# Mutating a minibinder against an Amycolatopsis immunity protein

The target is Immunity protein 50 of a polymorphic toxin system, from Amycolatopsis.

Target sequence: MDVRYDGLQPLSELGQTDVVLDGWGSVDLRNGAHVDRLGLVVGSRSIDLEVEFGLENGSGEARLTLLFSDVSVFSLEPELPLEVDPAYGHALLTELRAWRDTRPGFERRAGFSLGTTLMSLDFYATGLSATVRPLDGERGIETGG

Starting binder: MKLRISDKFGNTKILDLDKLAETLEGDEPKVFKVKVGNATLYIIVEKDDEGRKVIIISPLESN

Predicted starting complex, target first:
């Protein structure tokens, strides 16, 4: 089963948080973005994982949506117990990587790790697409509504 | 499909995502509080602007 990428280059297996977006170039999703939303889109035959980022790089403000298709989410781990000193100022991406399961019977599945400052997810998916929507008239276009 | 939520101490909750999506009866979001060990997660079931049923997983209440 091959992973289908649309709108971005394949993810690194090294866990780097930079991604290469078609037509937009390399974007640092940890230092140039915040994770605004993590949602599971429930369809009739599959579930997709949708992750929205607010991009705050030098090109202006934009919204990046990553959509992982047909996910099988086998673990979610909250990062911290909230009893002592929770470090929740904002959600930052800490890991985004592809991996290949080497266990017998799983070699054809494409794995992904998505880590934020608040939670971590490991899951399989059959595709990943990226969509960027400028929020306020990129590159000097007036944003006054 | 089921979502498994586990903390590092082995406390585990399992959420049935199809069942959660079915709780949405109209356009009003539904909010569920889920505890896994000492962690609290908020599960928000809503429709997005395209009419899709979406389950949002948040460690923070949306105020």
């Amino acid at each position: 089963m091959d992973v289908r990428y649309d709108g971005l280059q394949p993810l690194s297996e090294l866990g780097q948080t930079d991604v290469v977006l078609d037509g937009w170039g390399s974007v640092d999703l940890r230092n140039g973005a915040h994770v605004d939303r993590l949602g599971l889109v429930v369809g009739s035959r599959s579930i997709d994982l949708e992750v929205e980022f607010g991009l705050e790089n030098g090109s202006g403000e934009a919204r990046l949506t990553l959509l992982f298709s047909d996910v099988s989410v086998f673990s979610l781990e909250p990062e911290l117990p909230l009893e002592v000193d929770p470090a929740y100022g904002h959600a930052l991406l800490t890991e985004l990587r592809a991996w290949r399961d080497t266990r017998p019977g799983f070699e054809r599945r494409a794995g992904f790790s998505l880590g934020t400052t608040l939670m971590s997810l490991d899951f399989y998916a059959t595709g990943l697409s990226a969509t960027v929507r400028p929020l306020d008239g990129e590159r000097g276009i007036e944003t006054g509504g | 499909m089921k979502l498994r939520i586990s903390d590092k101490f082995g406390n585990t909750k399992i959420l049935d995502l199809d069942k959660l999506a079915e709780t949405l009866e109209g356009d009003e979001p539904k909010v569920f509080k889920v505890k896994v060990g000492n962690a609290t997660l908020y599960i928000i079931v809503e429709k997005d602007d395209e009419g899709r049923k979406v389950i949002i997983i948040s460690p923070l209440e949306s105020n």

All structures and binding effects here are computed predictions, not laboratory measurements.

## Round 1: K2T + R52Y

We begin with binder Lys2, which has no steady target contact, and Arg52, which rests against target Val41 and forms a salt bridge with Glu50. Predicted binding is far weaker, with no reliable pose, so we keep the starting design. Tyrosine cannot supply that salt bridge, a plausible cause, though Thr2 may contribute.

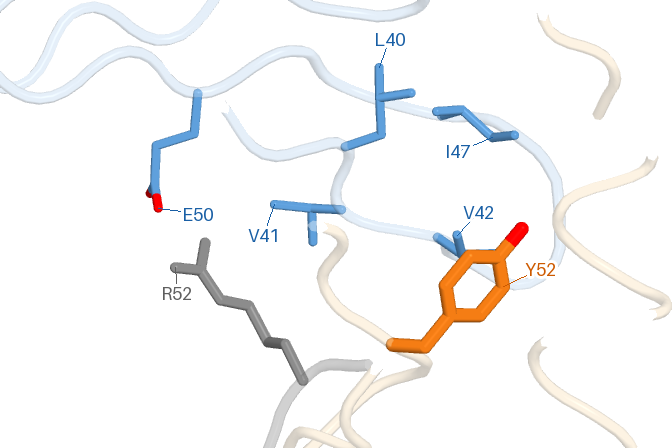
R52Y overlaid on the earlier pose near target Val41 and Glu50, with the old side chain gray, the new one orange and target residues blue. Here and below, any dashes link polar atoms that lie close in one sampled model; the text goes by what most predictions agree on, which may be fewer bonds.

## Round 2: D18E + I57L

Binder Asp18, in the helix, grazes target Val42 and Ile47. Ile57, in strand 5, makes a backbone hydrogen bond with target Leu38 and touches Leu38, Leu76 and Met119. The modelled interaction gets stronger, and this becomes the best design so far.

Glu18 remains peripheral. Leu57 keeps the backbone bond and now meets target Leu40 and Met119, while binder Leu41 gains target Leu76. Leucine's shape may suit this hydrophobic patch better, although the mutations are not tested separately.

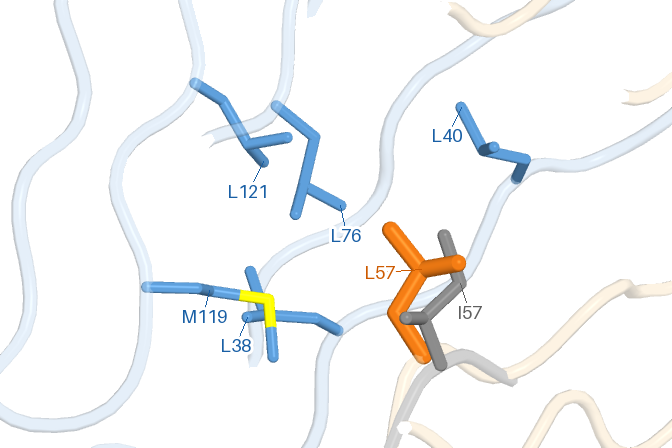
I57L among target Leu38, Leu40, Leu76 and Met119.

## Round 3: M1F + L41H

Binder Met1 lies against target Ile47, Val71, Ser72 and Phe74, and Leu41, in strand 4, against target Leu76. Computed binding goes down, so neither mutation stays. Phe1 shifts to target Arg45, Ser46 and Ile47, while His41 only brushes Met119. Either the shifted terminus or the lost leucine contact could be responsible.

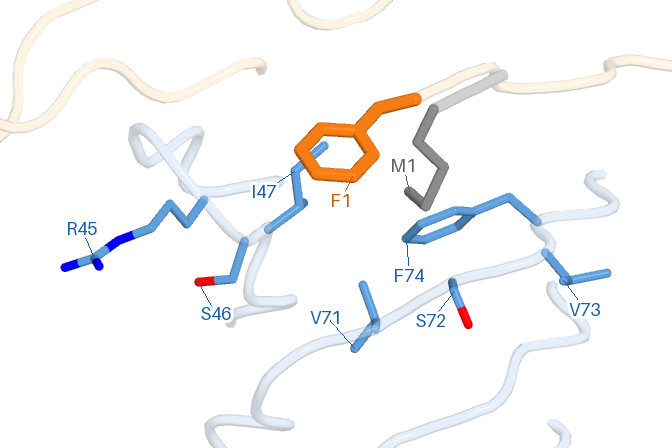
M1F near target Arg45, Ser46, Ile47 and Phe74.

## Round 4: L41H + I56M

Again we replace binder Leu41, the neighbour of target Leu76, now along with Ile56, which touches target Arg37. Predicted binding is weaker than for the best design so far.

His41 reaches target Pro78, Pro81 and Leu82, hydrogen bonding to the Leu82 backbone, and Met56 adds Gly39. But binder Ala39 loses target Pro78, as it did last round, suggesting that histidine unsettles the local packing.

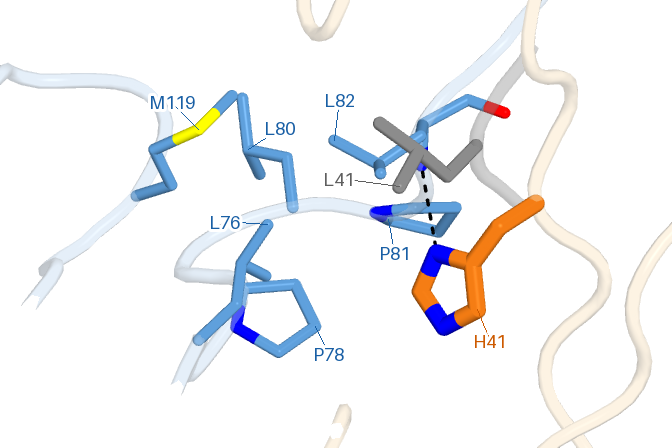
L41H near target Leu76, Pro78, Pro81 and Leu82.

## Round 5: L41R + E46V

Here binder Leu41, beside target Leu76, becomes arginine, and Glu46, salt-bridged to target Arg37, becomes valine. The modelled interaction weakens, and we discard both. Arg41 hydrogen bonds to the target's Leu118 backbone, Val46 scarcely reaches Arg37, and binder Ala39 again loses Pro78. Polar residues at 41 may fit poorly against this greasy surface.

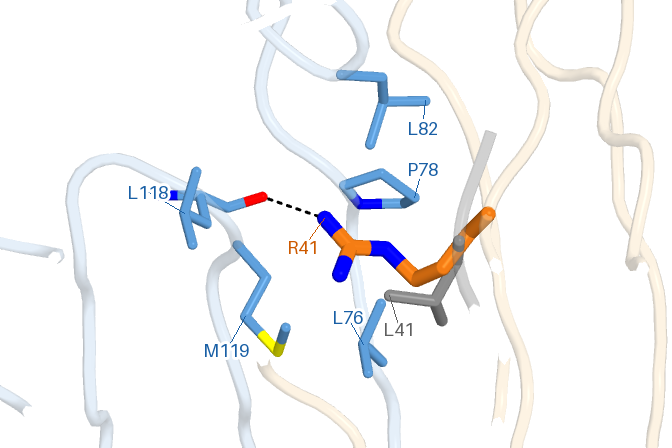
L41R near target Leu76, Pro78 and Leu118.

## Round 6: M1S + E61P

We return to binder Met1, spread across target Ile47, Val71, Ser72 and Phe74, and add Glu61, a loop residue without a steady partner. Computed binding goes up, and we carry both forward.

Ser1 touches only Ile47, and Pro61 has no steady contact. Binder Leu3 trades target Phe74 for Val73, and Leu41 gains Met119. The contacts offer no clear explanation, though proline might stiffen the tail.

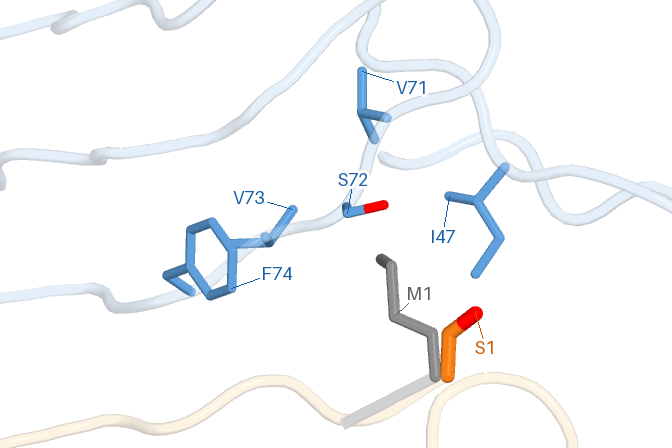
M1S near target Ile47, Val71, Ser72 and Phe74.

## Round 7: R4A + E46D

Binder Arg4, in strand 1, pairs through its backbone with target Leu76, while Glu46 bridges to target Arg37. Predicted binding is weaker, and the round 6 design stands. Ala4 keeps its pairing and adds target Phe74, but the shorter Asp46 loses Arg37, and binder Arg52 loses target Glu50. Those combined electrostatic losses may matter.

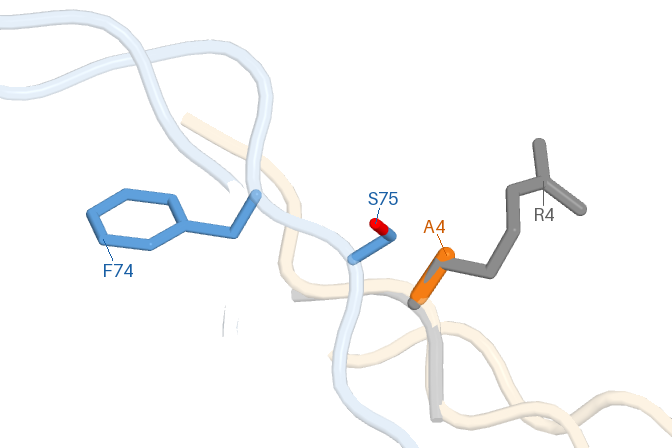
R4A beside target Phe74 and Ser75.

## Round 8: L17V + V54Q

Binder Leu17 extends from the helix to target Leu40 and Ile47, and Val54, in strand 5, sits over target Gly39. Computed binding falls, so both are dropped. Val17 retains its partners, and Gln54 touches target Val41 and hydrogen bonds to Arg37. However, the Arg52 bridge to target Glu50 disappears, a loss the new bond may not repay.

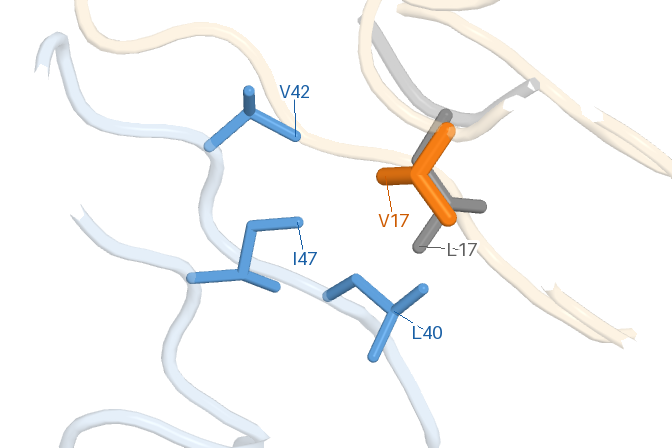
L17V facing target Leu40, Val42 and Ile47.

## Round 9: S6N + A39W

Binder Ser6 makes a backbone bond with target Leu76, and Ala39 touches target Pro78. Predicted binding is about the same, and neither mutation is kept.

Asn6 preserves the bond. Trp39 covers target Leu76, Pro78, Pro81 and Met119 and hydrogen bonds to the Glu79 backbone, but binder Leu41 loses Leu76 and Met119. Tryptophan seems to take over a surface that was already partly covered.

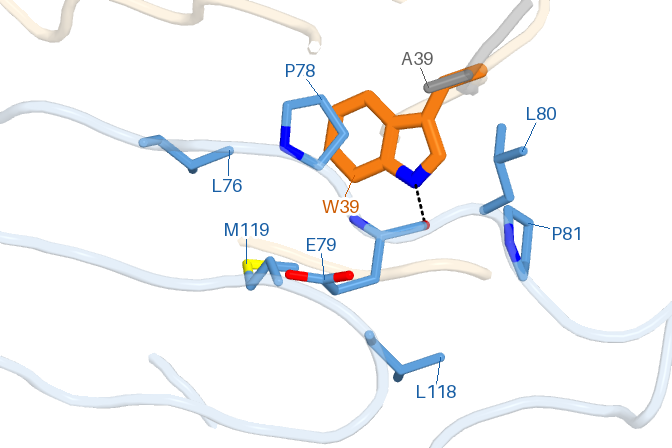
A39W near target Leu76, Pro78, Glu79, Pro81 and Met119.

## Round 10: S1P + R4Y

Binder Ser1 touches target Ile47, and Arg4 pairs with the target's Leu76 backbone. The modelled interaction gets weaker, so we leave both behind. Those contacts survive and Tyr4 also pairs with Phe74, but binder Leu3 exchanges target Val73 and Leu76 for Phe74, and Leu41 loses Met119. Strand 1 may be seated less well.

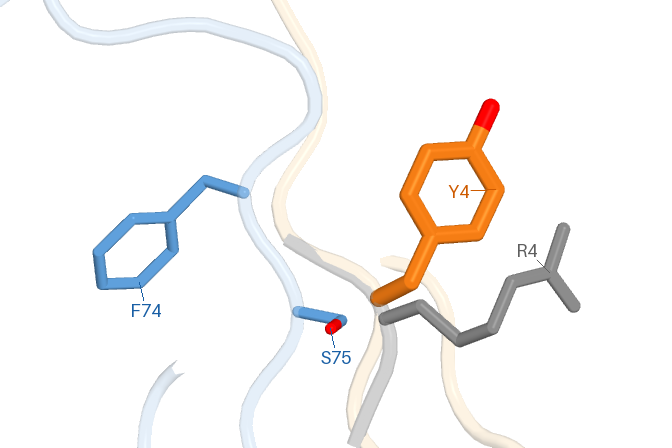
R4Y beside target Phe74 and Ser75.

## Round 11: E18S + E46I

Binder Glu18 skims target Val42 and Ile47, and Glu46 holds its salt bridge with target Arg37. Computed binding is essentially unchanged, and we stay with the round 6 design. Ser18 has no steady contact, and Ile46 just brushes Arg37. This bridge therefore looks dispensable, perhaps because isoleucine compensates by favoring a strand.

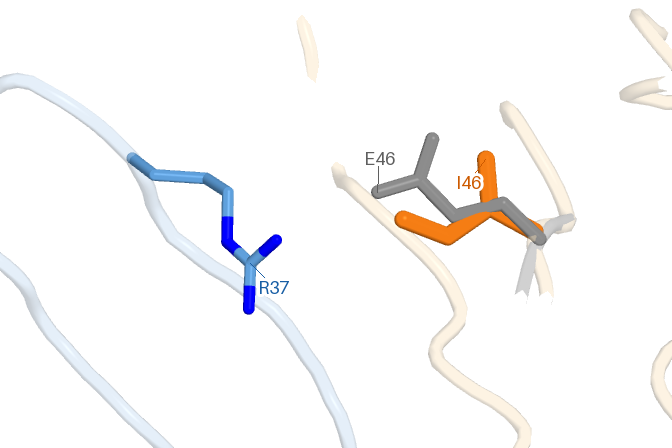
E46I opposite target Arg37.

## Round 12: E46I + P59N

Binder Glu46, the partner of target Arg37, again becomes isoleucine, this time with a change at loop residue Pro59, which touches target Val84 and Leu118. Predicted binding is stronger, giving a new best design so far.

Ile46 grazes Arg37, and Asn59 retains only Leu118, so added contacts do not explain it. The previous round hints that Asn59 helps, perhaps by freeing the backbone, but nothing isolates it.

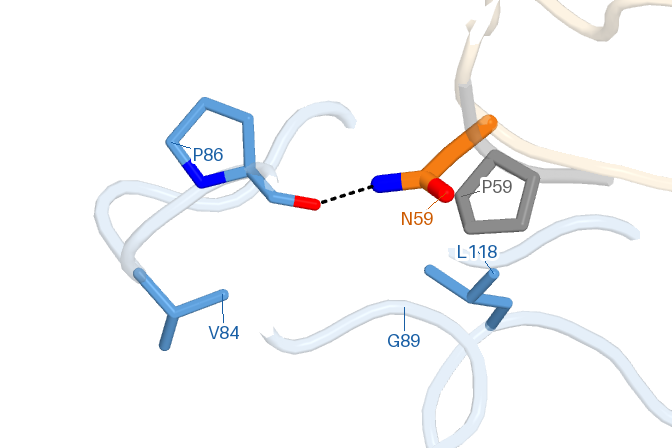
P59N near target Val84 and Leu118.

## Round 13: L17R + N59A

Binder Leu17 nestles against target Leu40 and Ile47, and Asn59 against target Leu118. Computed binding drops sharply, no dependable pose emerges, and both are rejected. A charge pushed into a hydrophobic contact is the likelier cause, though Ala59 could contribute.

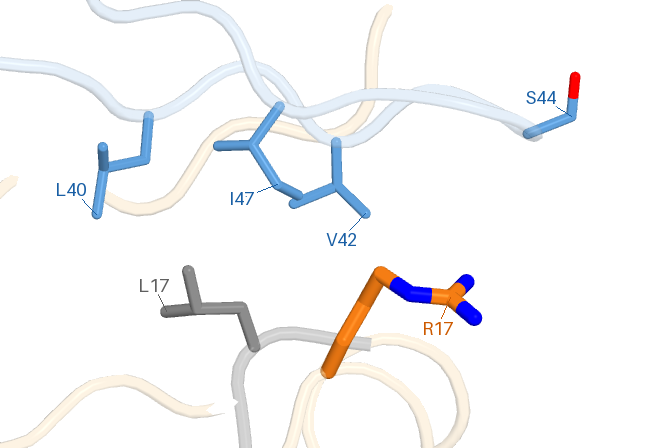
L17R overlaid on the earlier pose, near target Leu40, Val42 and Ile47.

## Round 14: L17Q + E18S

Now we change binder Leu17, against target Leu40 and Ile47, together with Glu18, at the fringe of target Val42 and Ile47. The modelled interaction is much weaker, without a trustworthy pose, and neither stays. Since Ser18 appeared tolerable in round 11, suspicion falls on Gln17: even uncharged polarity seems unwelcome here.

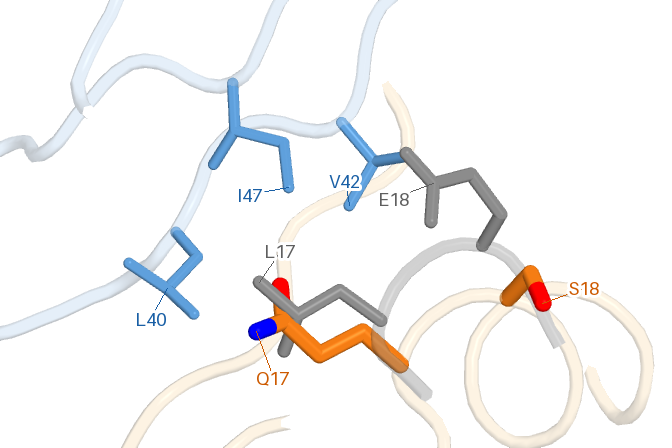
L17Q + E18S near target Leu40, Val42 and Ile47.

## Round 15: A39L + I46H

Binder Ala39 meets target Pro78, and Ile46 lightly contacts target Arg37. Computed binding goes down, leaving the round 12 design in place. Leu39 extends to target Leu80 and Pro81, His46 still only grazes Arg37, and binder Asn59 loses target Leu118. That loss, or histidine's weaker strand preference, may outweigh the extra packing.

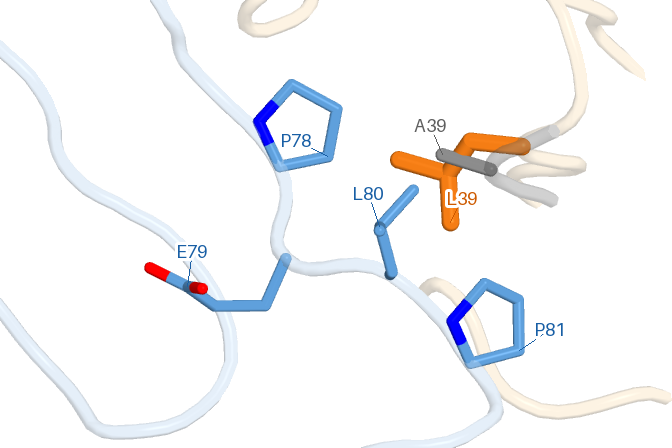
A39L near target Pro78, Leu80 and Pro81.

## Round 16: L3V + I55N

Binder Leu3 leans on target Leu76. Ile55 pairs with the target's Leu40 backbone and rests against Val42. Predicted binding is far weaker, the pose is unresolved, and we discard both. Asparagine is polar and a poor strand former, so it may disrupt the pairing, though the shorter Val3 could share responsibility.

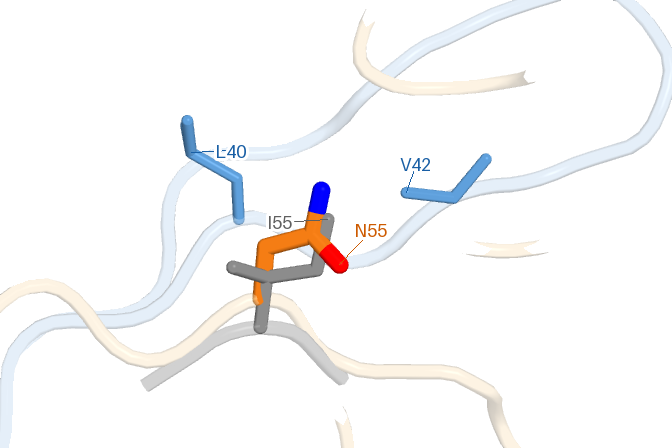
I55N near target Leu40 and Val42.

## Round 17: S1M + V54A

Binder Ser1 contacts target Ile47, and Val54 covers target Gly39. The modelled interaction becomes much weaker, so neither is retained.

Met1 regains target Val71 and Phe74, but Ala54 leaves Gly39 and only skims Leu40 and Val41. Earlier designs accommodated methionine, which points toward Ala54, perhaps too small to cover the space over glycine.

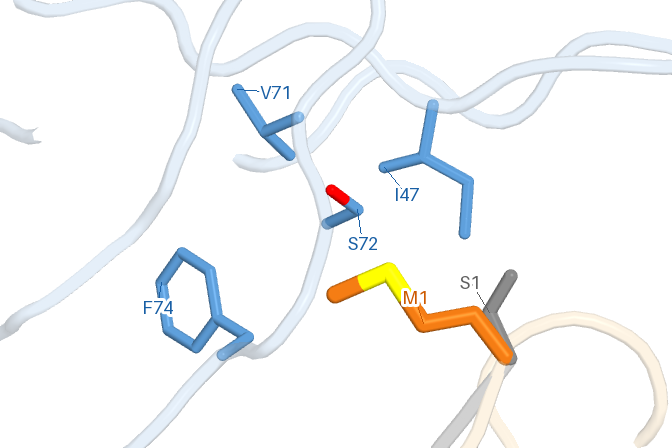
S1M near target Ile47, Val71 and Phe74.

## What this target wants

The best design overall comes from round 12 and carries M1S + D18E + E46I + I57L + P59N + E61P. Its predicted binding is far stronger than the starting binder's, and its interface is modelled with confidence.

Final binder: SKLRISDKFGNTKILDLEKLAETLEGDEPKVFKVKVGNATLYIIVIKDDEGRKVIILSNLPSN

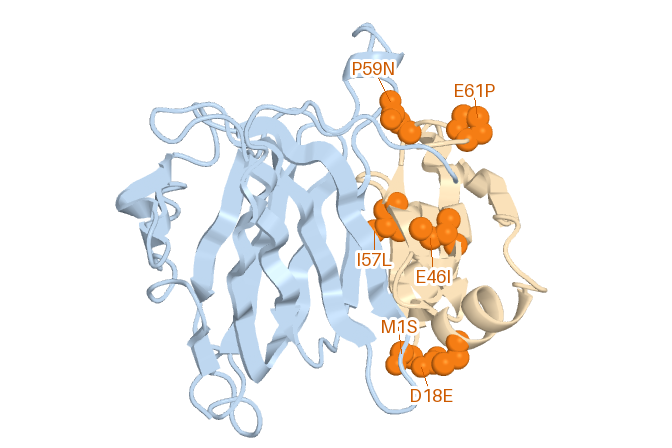
The final complex, with the target pale blue, the binder pale orange and side chains that differ from the start as orange spheres.

The predictions favor backbone pairing along both sides of a hydrophobic surface. Binder Arg4 and Ser6 pair with target Leu76, while binder Lys53, Ile55 and Leu57 pair with target Val42, Leu40 and Leu38.

They also favor nonpolar side chains on that surface: binder Leu17 against target Leu40 and Ile47, Ile55 against Val42, Leu57 against Leu40 and Met119, Val54 over Gly39, and Leu3 and Ile5 against Leu76. Binder Leu41 and the bridge from Arg52 to target Glu50 look worth keeping, whereas the bridge from position 46 appears optional. Serine at 1 and asparagine at 59 suit the loops.

Since every mutation came with a partner, the warnings are inferences. The predictions argue against polar residues at binder positions 17, 41 and 55, against shrinking position 54, and against expecting a gain from extra bulk at 1 or 39.